Minibinder design against a Thermococcus PIN-domain protein

The target was a putative nucleic acid-binding protein from Thermococcus that contains a PIN domain.

Target sequence: MRVILDTSVLAKALLLPRKGLPEDIYQRELETHRKAKLVVKLCDNHKVSLPRAGLVEIASVLRRNGHRDVIPQVVESLSISYSVIGEDEIFEEALDVASLTGASGFDTYFIALAKLMGGLLITDDVKMARHAESIGVTPLLLRETTEEHLRDVLSPP

Starting minibinder sequence: MSKEEAKSRALNIIKERYGEGLLGKLLYFFLEFAINEEHLEKLAELETEEDVIKYFFESLKEYKK

Predicted complex (target, then binder):
């Protein structure tokens, strides 16, 4: 199947939740970390796409978490393993998404790409999921799903 | 066990748990670039696969500066 992967999912797969969170919030985020790792693993069997801006987002997250040294390898591996789509190909649809939803600039590119490709948008961002739903793009919101459902949806053919 | 043996063990555990696909490759880069000598000393003391995985991810969030 075709998947559009939000970079927040990639970041959560690579990093534990931040320190200092209240225990109940930390445990919820830890579960999301586990689900994120499962998604990235299962996506090896699917066609995954993301906007080129997603590479910039993951680089920024890695830098803020003290992992500057791995950024070149991470960006290169994502570019090899996933289909990275340039802004020119998405812009007109992203403009329409923005006009209809008011989503942030980065969010519009993920939603628009999912719409253009007819793909499943996987995210843990509630706002991105709500905007996608409002215009007929099917989201999979990581915090509201189960590992069992992820294995079913993303199973190898 | 030696630091080199500890690193090799951690790598094998990552490959067995997460595969040789994208996730496994990305976590390998973290083992190479983010895990320091102090981390390797601790990894060498751990007895179970689950403890190695837990400490590995904890060390990534403890990396400062």
């Amino acid at each position: 199947m075709r998947v559009i992967l939000d970079t927040s999912v990639l970041a959560k797969a690579l990093l534990l939740p931040r320190k200092g969170l209240p225990e109940d919030i930390y445990q919820r985020e830890l579960e999301t970390h586990r689900k994120a790792k499962l998604v990235v693993k299962l996506c090896d069997n699917h066609k995954v796409s993301l906007p080129r801006a997603g590479l910039v987002e993951i680089a920024s997250v890695l830098r803020r978490n003290g992992h500057r040294d791995v950024i070149p390898q991470v960006v290169e591996s994502l570019s090899i393993s996933y289909s990275v789509i340039g802004e020119d190909e998405i812009f007109e649809e992203a403009l329409d998404v923005a006009s209809l939803t008011g989503a942030s600039g980065f969010d519009t590119y993920f939603i628009a790409l999912a719409k253009l490709m007819g793909g499943l948008l996987i995210t843990d961002d509630v706002k991105m999921a709500r905007h996608a739903e409002s215009i007929g793009v099917t989201p999979l919101l990581l915090r509201e799903t189960t590992e069992e459902h992820l294995r079913d949806v993303l199973s190898p053919p | 066990m030696s630091k080199e043996e500890a690193k090799s063990r951690a790598l094998n555990i990552i490959k067995e748990r997460y595969g040789e696909g994208l996730l496994g490759k990305l976590l390998y880069f973290f083992l190479e670039f983010a895990i320091n000598e102090e981390h390797l000393e601790k990894l060498a003391e751990l007895e179970t696969e689950e403890d190695v995985i837990k400490y590995f991810f904890e060390s990534l969030k403890e990396y400062k500066k």

All structures and binding effects described here were predicted by computation, not measured in a laboratory.

The first variant combined L to E at position 23 with F to H at position 29, both in the binder's second helix. L23 had rested against target K37 and V40, and F29 against target Q73. Relative to the starting design, the pair greatly weakened the predicted association. The binder could no longer be placed reliably, perhaps because this face needed nonpolar side chains. Neither substitution was kept.

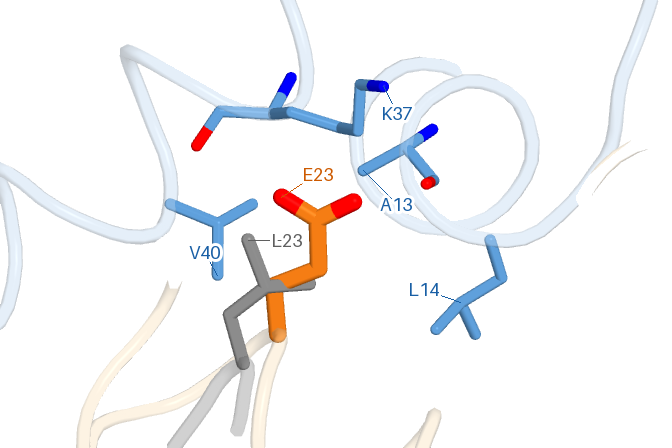
L to E at position 23, overlaid on the earlier pose, with the old side chain gray, the new one orange, and target A13, L14, K37 and V40 blue. Only one of the repeated predictions is pictured each time, with dashes for its possible hydrogen bonds; the description keeps to bonds found in a majority of the models.

The next variant carried only F to I at position 29, replacing the ring that touched target Q73. It was predicted to bind more tightly than the starting design and became the best design so far. I29 reached target V70 and V74 as well as Q73, although some contacts elsewhere were lost. The branched aliphatic side chain probably fitted these valines better than a flat ring did.

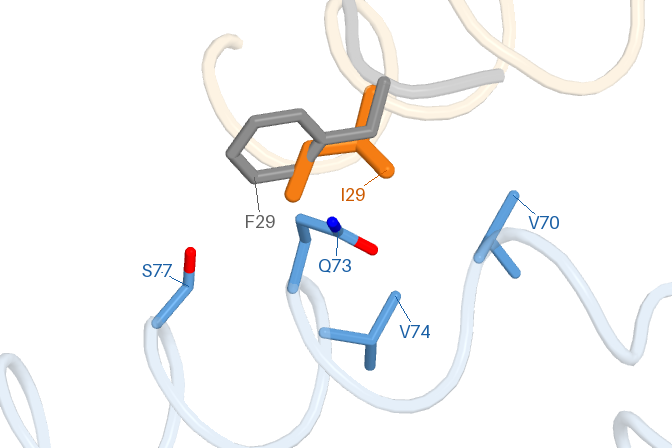
F to I at position 29, with target V70, Q73, V74 and S77.

I to F at position 29 was then paired with Y to F at position 63, in the binder's C-terminal loop. I29 had touched target V70, Q73 and V74, and Y63 target V61. In short, binding was likely worse, and both were dropped. F29 retained only Q73, and F63 had no stable partner. Undoing the earlier gain plausibly contributed, leaving the cost of the missing hydroxyl uncertain.

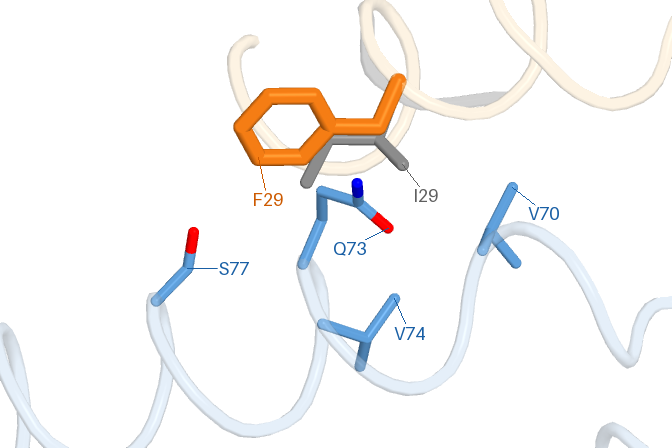
I to F at position 29, with target V70, Q73, V74 and S77.

Another variant joined Y to F at position 18 with K to E at position 64. Y18, in the first helix, had lain against target K37 and hydrogen-bonded to it, while loop residue K64 had a backbone hydrogen bond with target N65. For modelled binding, the pair was harmful and was set aside. F18 only grazed K37, and E64 only grazed target R64. Losing either hydrogen bond could have been responsible.

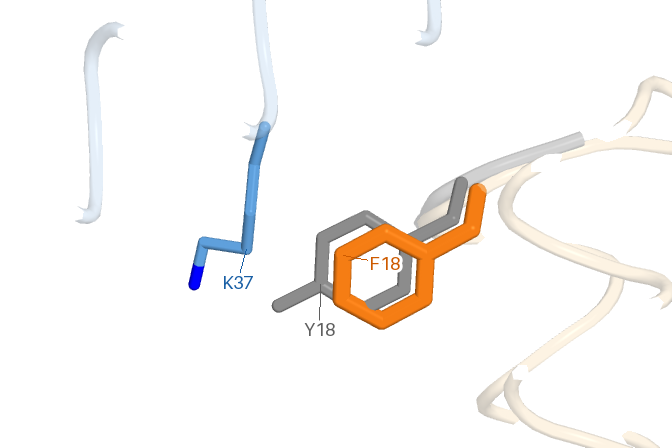
Y to F at position 18, with target K37.

R to Q at position 17 came with K to Q at position 65, the binder's last residue. The old residues had only brushed target K41 and R64, respectively. Predicted binding moved upward, and this became the best design so far. Q17 made a backbone hydrogen bond with K41, binder F30 gained target L62, and binder K61 gained target L16 and N65. Removing positive charge near basic target residues may have helped, though neither substitution was tested alone.

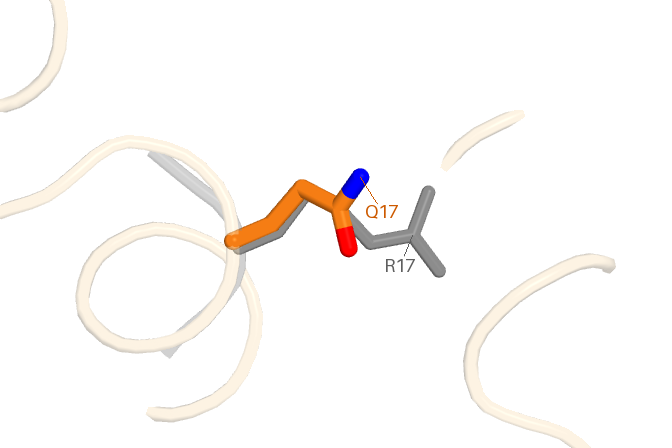
R to Q at position 17, with no target residue near enough to be drawn.

K to M at position 61 replaced a loop lysine that touched target L16 and hydrogen-bonded to target N65. The prediction suggested no real difference in affinity, so the lysine stayed. M61 met target L14 and formed a backbone-to-backbone hydrogen bond with L16. Its neighbours gained contacts with target R18 and K19 while binder Q17, L23 and F57 lost others, so the changes may have cancelled out.

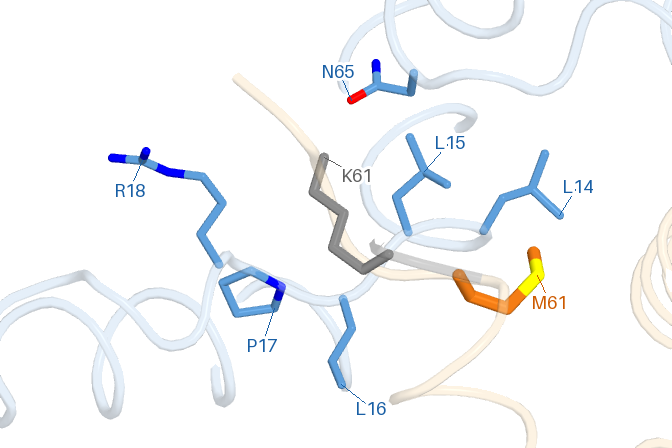
K to M at position 61, with target L14, L15, L16, P17, R18 and N65.

In the binder's fourth helix, E to I at position 58 changed a residue lying against target L16. Relative to the best design so far, this greatly weakened the computed association and was discarded. I58 still touched L16, and the only contact lost was between binder L23 and target V40. The contacts did not explain so large a drop.

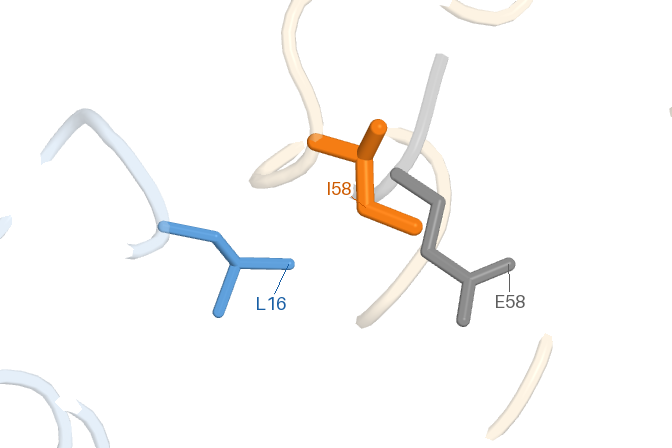
E to I at position 58, with target L16.

E to D at position 37 shortened a side chain in the binder's third helix that had no consistent contact with the target. This variant was expected to bind about as tightly as the best design so far and was not adopted. D37 likewise found no partner. A change that preserved charge away from the interface presumably had little to disturb.

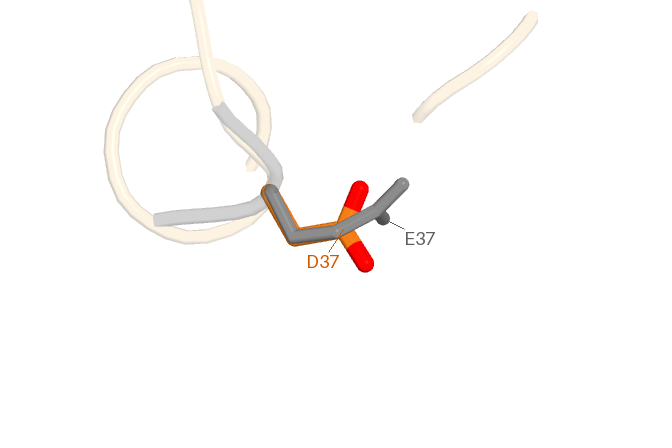
E to D at position 37, with no target residue near enough to be drawn.

L to A at position 60 trimmed a loop residue that leaned on target H67 and shared a backbone hydrogen bond with it. The verdict was much worse predicted binding, and the leucine was retained. A60 kept the hydrogen bond but lost the packing. Binder F30 also lost target L14 and L62, and binder L23 lost target V40. The leucine's bulk probably both covered H67 and supported the hydrophobic contacts around it.

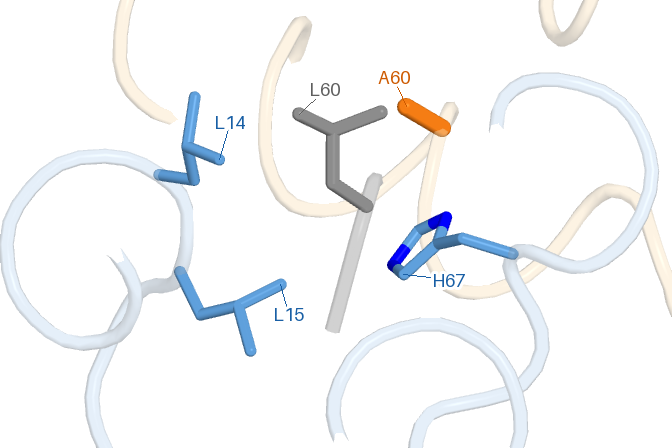
L to A at position 60, with target L14, L15 and H67.

L to I at position 23 put an isomer in place of the leucine that sat against target K37 and V40. For predicted binding, the substitution was very harmful, and it was rejected. I23 held on to V40 but touched target K41 instead of K37. Isoleucine branches closer to the backbone and favors helices less, so hydrophobicity alone was apparently not enough here.

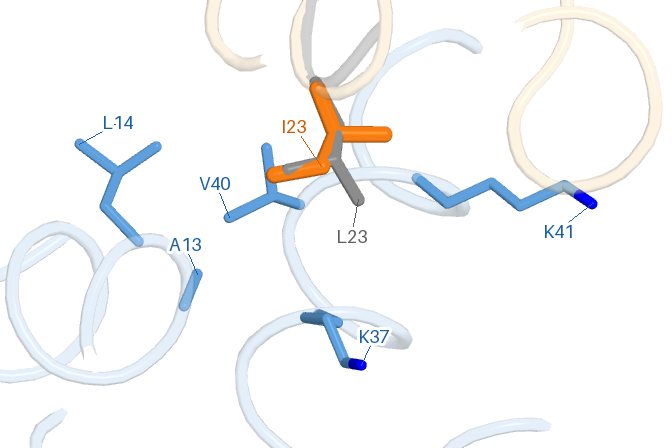
L to I at position 23, with target A13, L14, K37, V40 and K41.

A to S at position 34 was tried with K to E at position 61. A34, in the second helix, had skimmed target H67 and V70, while K61 contacted target L16 and N65. Modelled binding moved downward, and neither was kept. S34 hydrogen-bonded to H67, and E61 turned to target K19, bonding to its backbone. Binder Q17, L23 and F57 lost contacts, as they had with methionine at 61 without penalty, so the cause remained unclear.

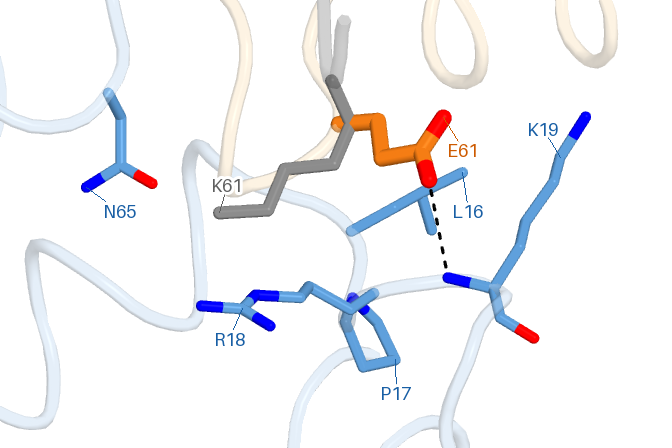
K to E at position 61, with target L16, P17, R18, K19 and N65.

L to Q at position 23 placed a neutral amide where leucine had met target K37 and V40. The prediction pointed to a large loss in affinity, and the variant was dropped. No dependable bound arrangement emerged. Together with the glutamate and isoleucine variants, this suggested that the site needed both leucine's shape and its nonpolar surface, which suits a valine and the hydrocarbon stem of a lysine.

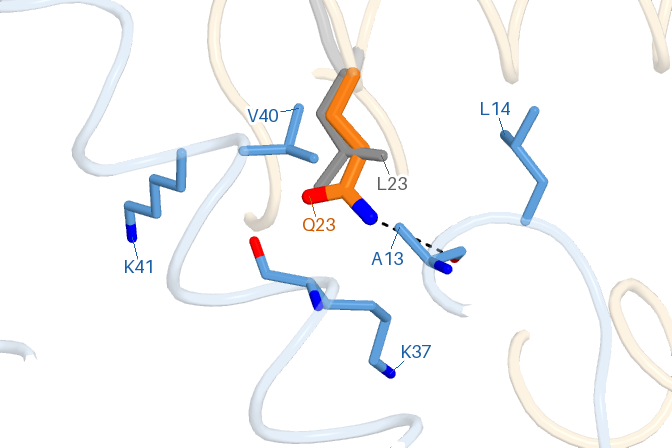
L to Q at position 23, with target A13, L14, K37, V40 and K41.

L to F at position 22 was combined with F to K at position 33, both in the second helix. L22 had nestled against target S77, L78, S81 and Y82, with a backbone hydrogen bond to target D44, and F33 had touched target Q73. The pair sharply weakened the predicted association and was not carried forward. F22 kept the same partners, while K33 shifted to target V70. Crowding by the ring or a charge beside valine could have been to blame.

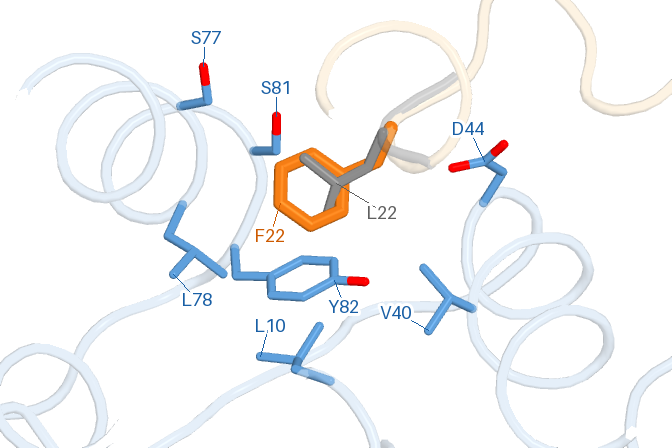
L to F at position 22, with target L10, V40, D44, S77, L78, S81 and Y82.

E to S at position 58 put a small, neutral residue in place of the glutamate beside target L16. The variant was computed to bind less tightly than the best design so far, so E58 remained. S58 barely reached target L16 and K19, and binder F57 and K61 lost contacts. Since isoleucine had also fared poorly, glutamate's length or its charge near this basic target loop may have mattered.

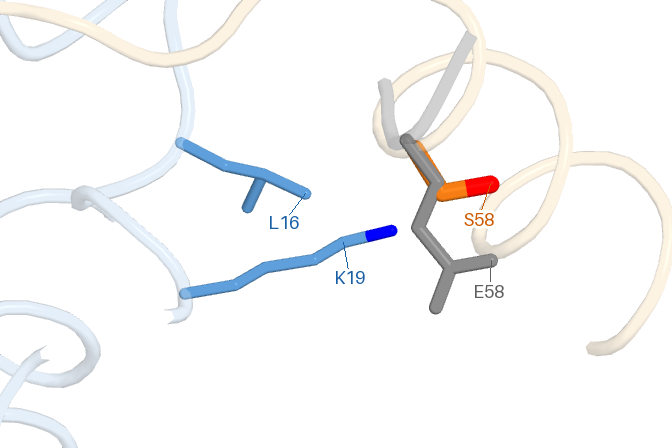
E to S at position 58, with target L16 and K19.

Y to F at position 18 returned alongside K to V at position 61. Y18 had hydrogen-bonded to target K37, and K61 had engaged target L16 and N65. In brief, predicted binding was far worse, and both were discarded. F18 had no lasting contact, and V61 only brushed target L14, L15, L16 and H67. Both variants containing F18 lost ground, hinting that the tyrosine hydroxyl mattered, but neither isolated it.

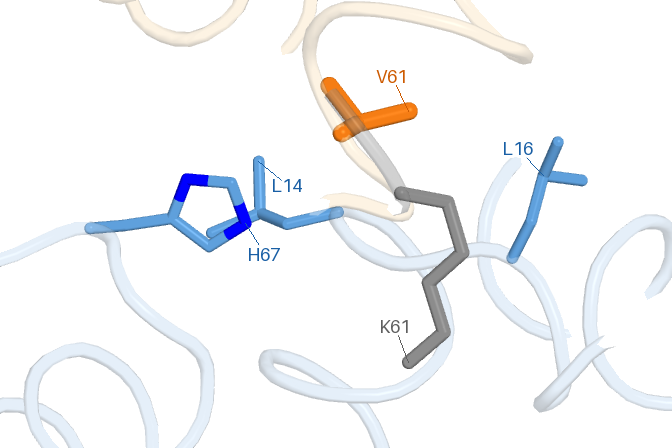
K to V at position 61, with the old binder overlaid on the new pose beside target L14, L16 and H67.

E to R at position 62 reversed the charge of a loop residue with no steady partner on the target. For predicted binding, this was beneficial, and the variant became the best design so far. R62 lay along target L16, P17, R18 and K19, hydrogen-bonding to the P17 backbone and to target Y26. Nearby contacts rearranged, with binder F30 and L60 gaining target L15. Arginine's reach and hydrogen bonds apparently outweighed repulsion from the nearby K19.

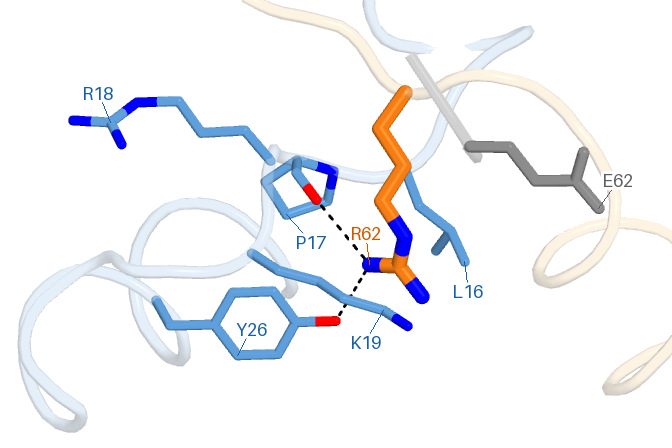
E to R at position 62, with the old binder overlaid on the new pose beside target L16, P17, R18, K19 and Y26.

A to S at position 34 was then paired with Y to K at position 63. A34 had grazed target H67, while Y63 now sat against target A11, K12, L15 and V61 and made backbone-to-backbone hydrogen bonds with target L16 and R18. Computed binding moved steeply downward, and neither was kept. S34 again hydrogen-bonded to H67, but K63 scarcely reached R18, and binder F30 and L60 lost L15. Losing the tyrosine's contacts was a plausible cause, although serine had appeared only in variants that fared worse and could have contributed.

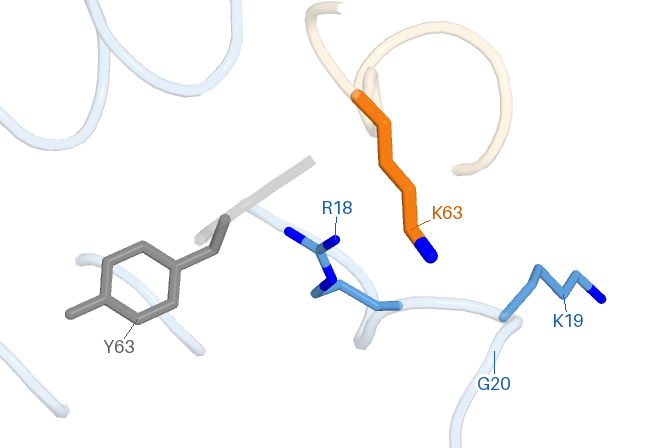
Y to K at position 63, with the old binder overlaid on the new pose beside target R18, K19 and G20.

The best design overall carried R to Q at position 17, F to I at position 29, E to R at position 62 and K to Q at position 65. It was predicted to bind far better than the starting design, and its interface was modelled with confidence.

Final sequence: MSKEEAKSRALNIIKEQYGEGLLGKLLYIFLEFAINEEHLEKLAELETEEDVIKYFFESLKRYKQ

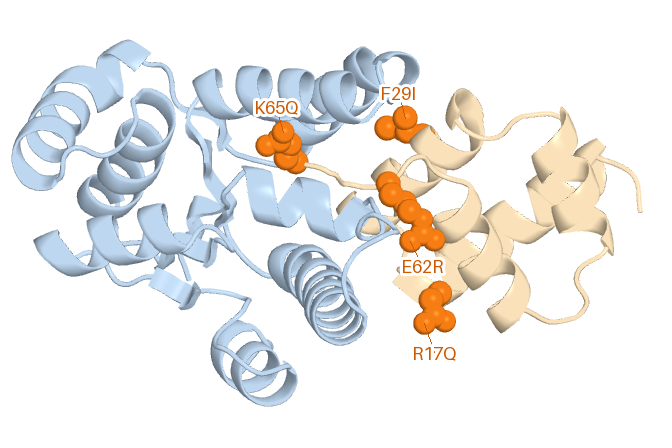
The whole final complex, with the target pale blue, the binder pale orange, and side chains that differ from the start as orange spheres.

Against this target, the predictions favored a hydrophobic face on the binder's second helix, formed by L22, L23, L26, I29, F30 and F33, covering a surface that included target L14, V40, V70, V74 and Y82. Shape mattered: leucine was preferred over isoleucine at position 23, and isoleucine over phenylalanine at position 29. Beside this face, binder Y18 offered a hydrogen bond to target K37, and glutamines at positions 17 and 65 were favored as a pair over basic residues.

Toward the binder's C-terminus, F57 covered target L14, L16 and H33, and the predictions favored glutamate at 58, leucine's bulk at 60 against target H67, arginine at 62 along the target's L16 to K19 loop, and probably tyrosine at 63. Methionine at 61 and aspartate at 37 were tolerated without gain. The predictions argued against polar or beta-branched residues at 23, isoleucine or serine at 58, and a small side chain at 60. On the weaker evidence of paired substitutions, they also discouraged replacing Y18 or Y63, or combining a ring at 22 with a charge at 33.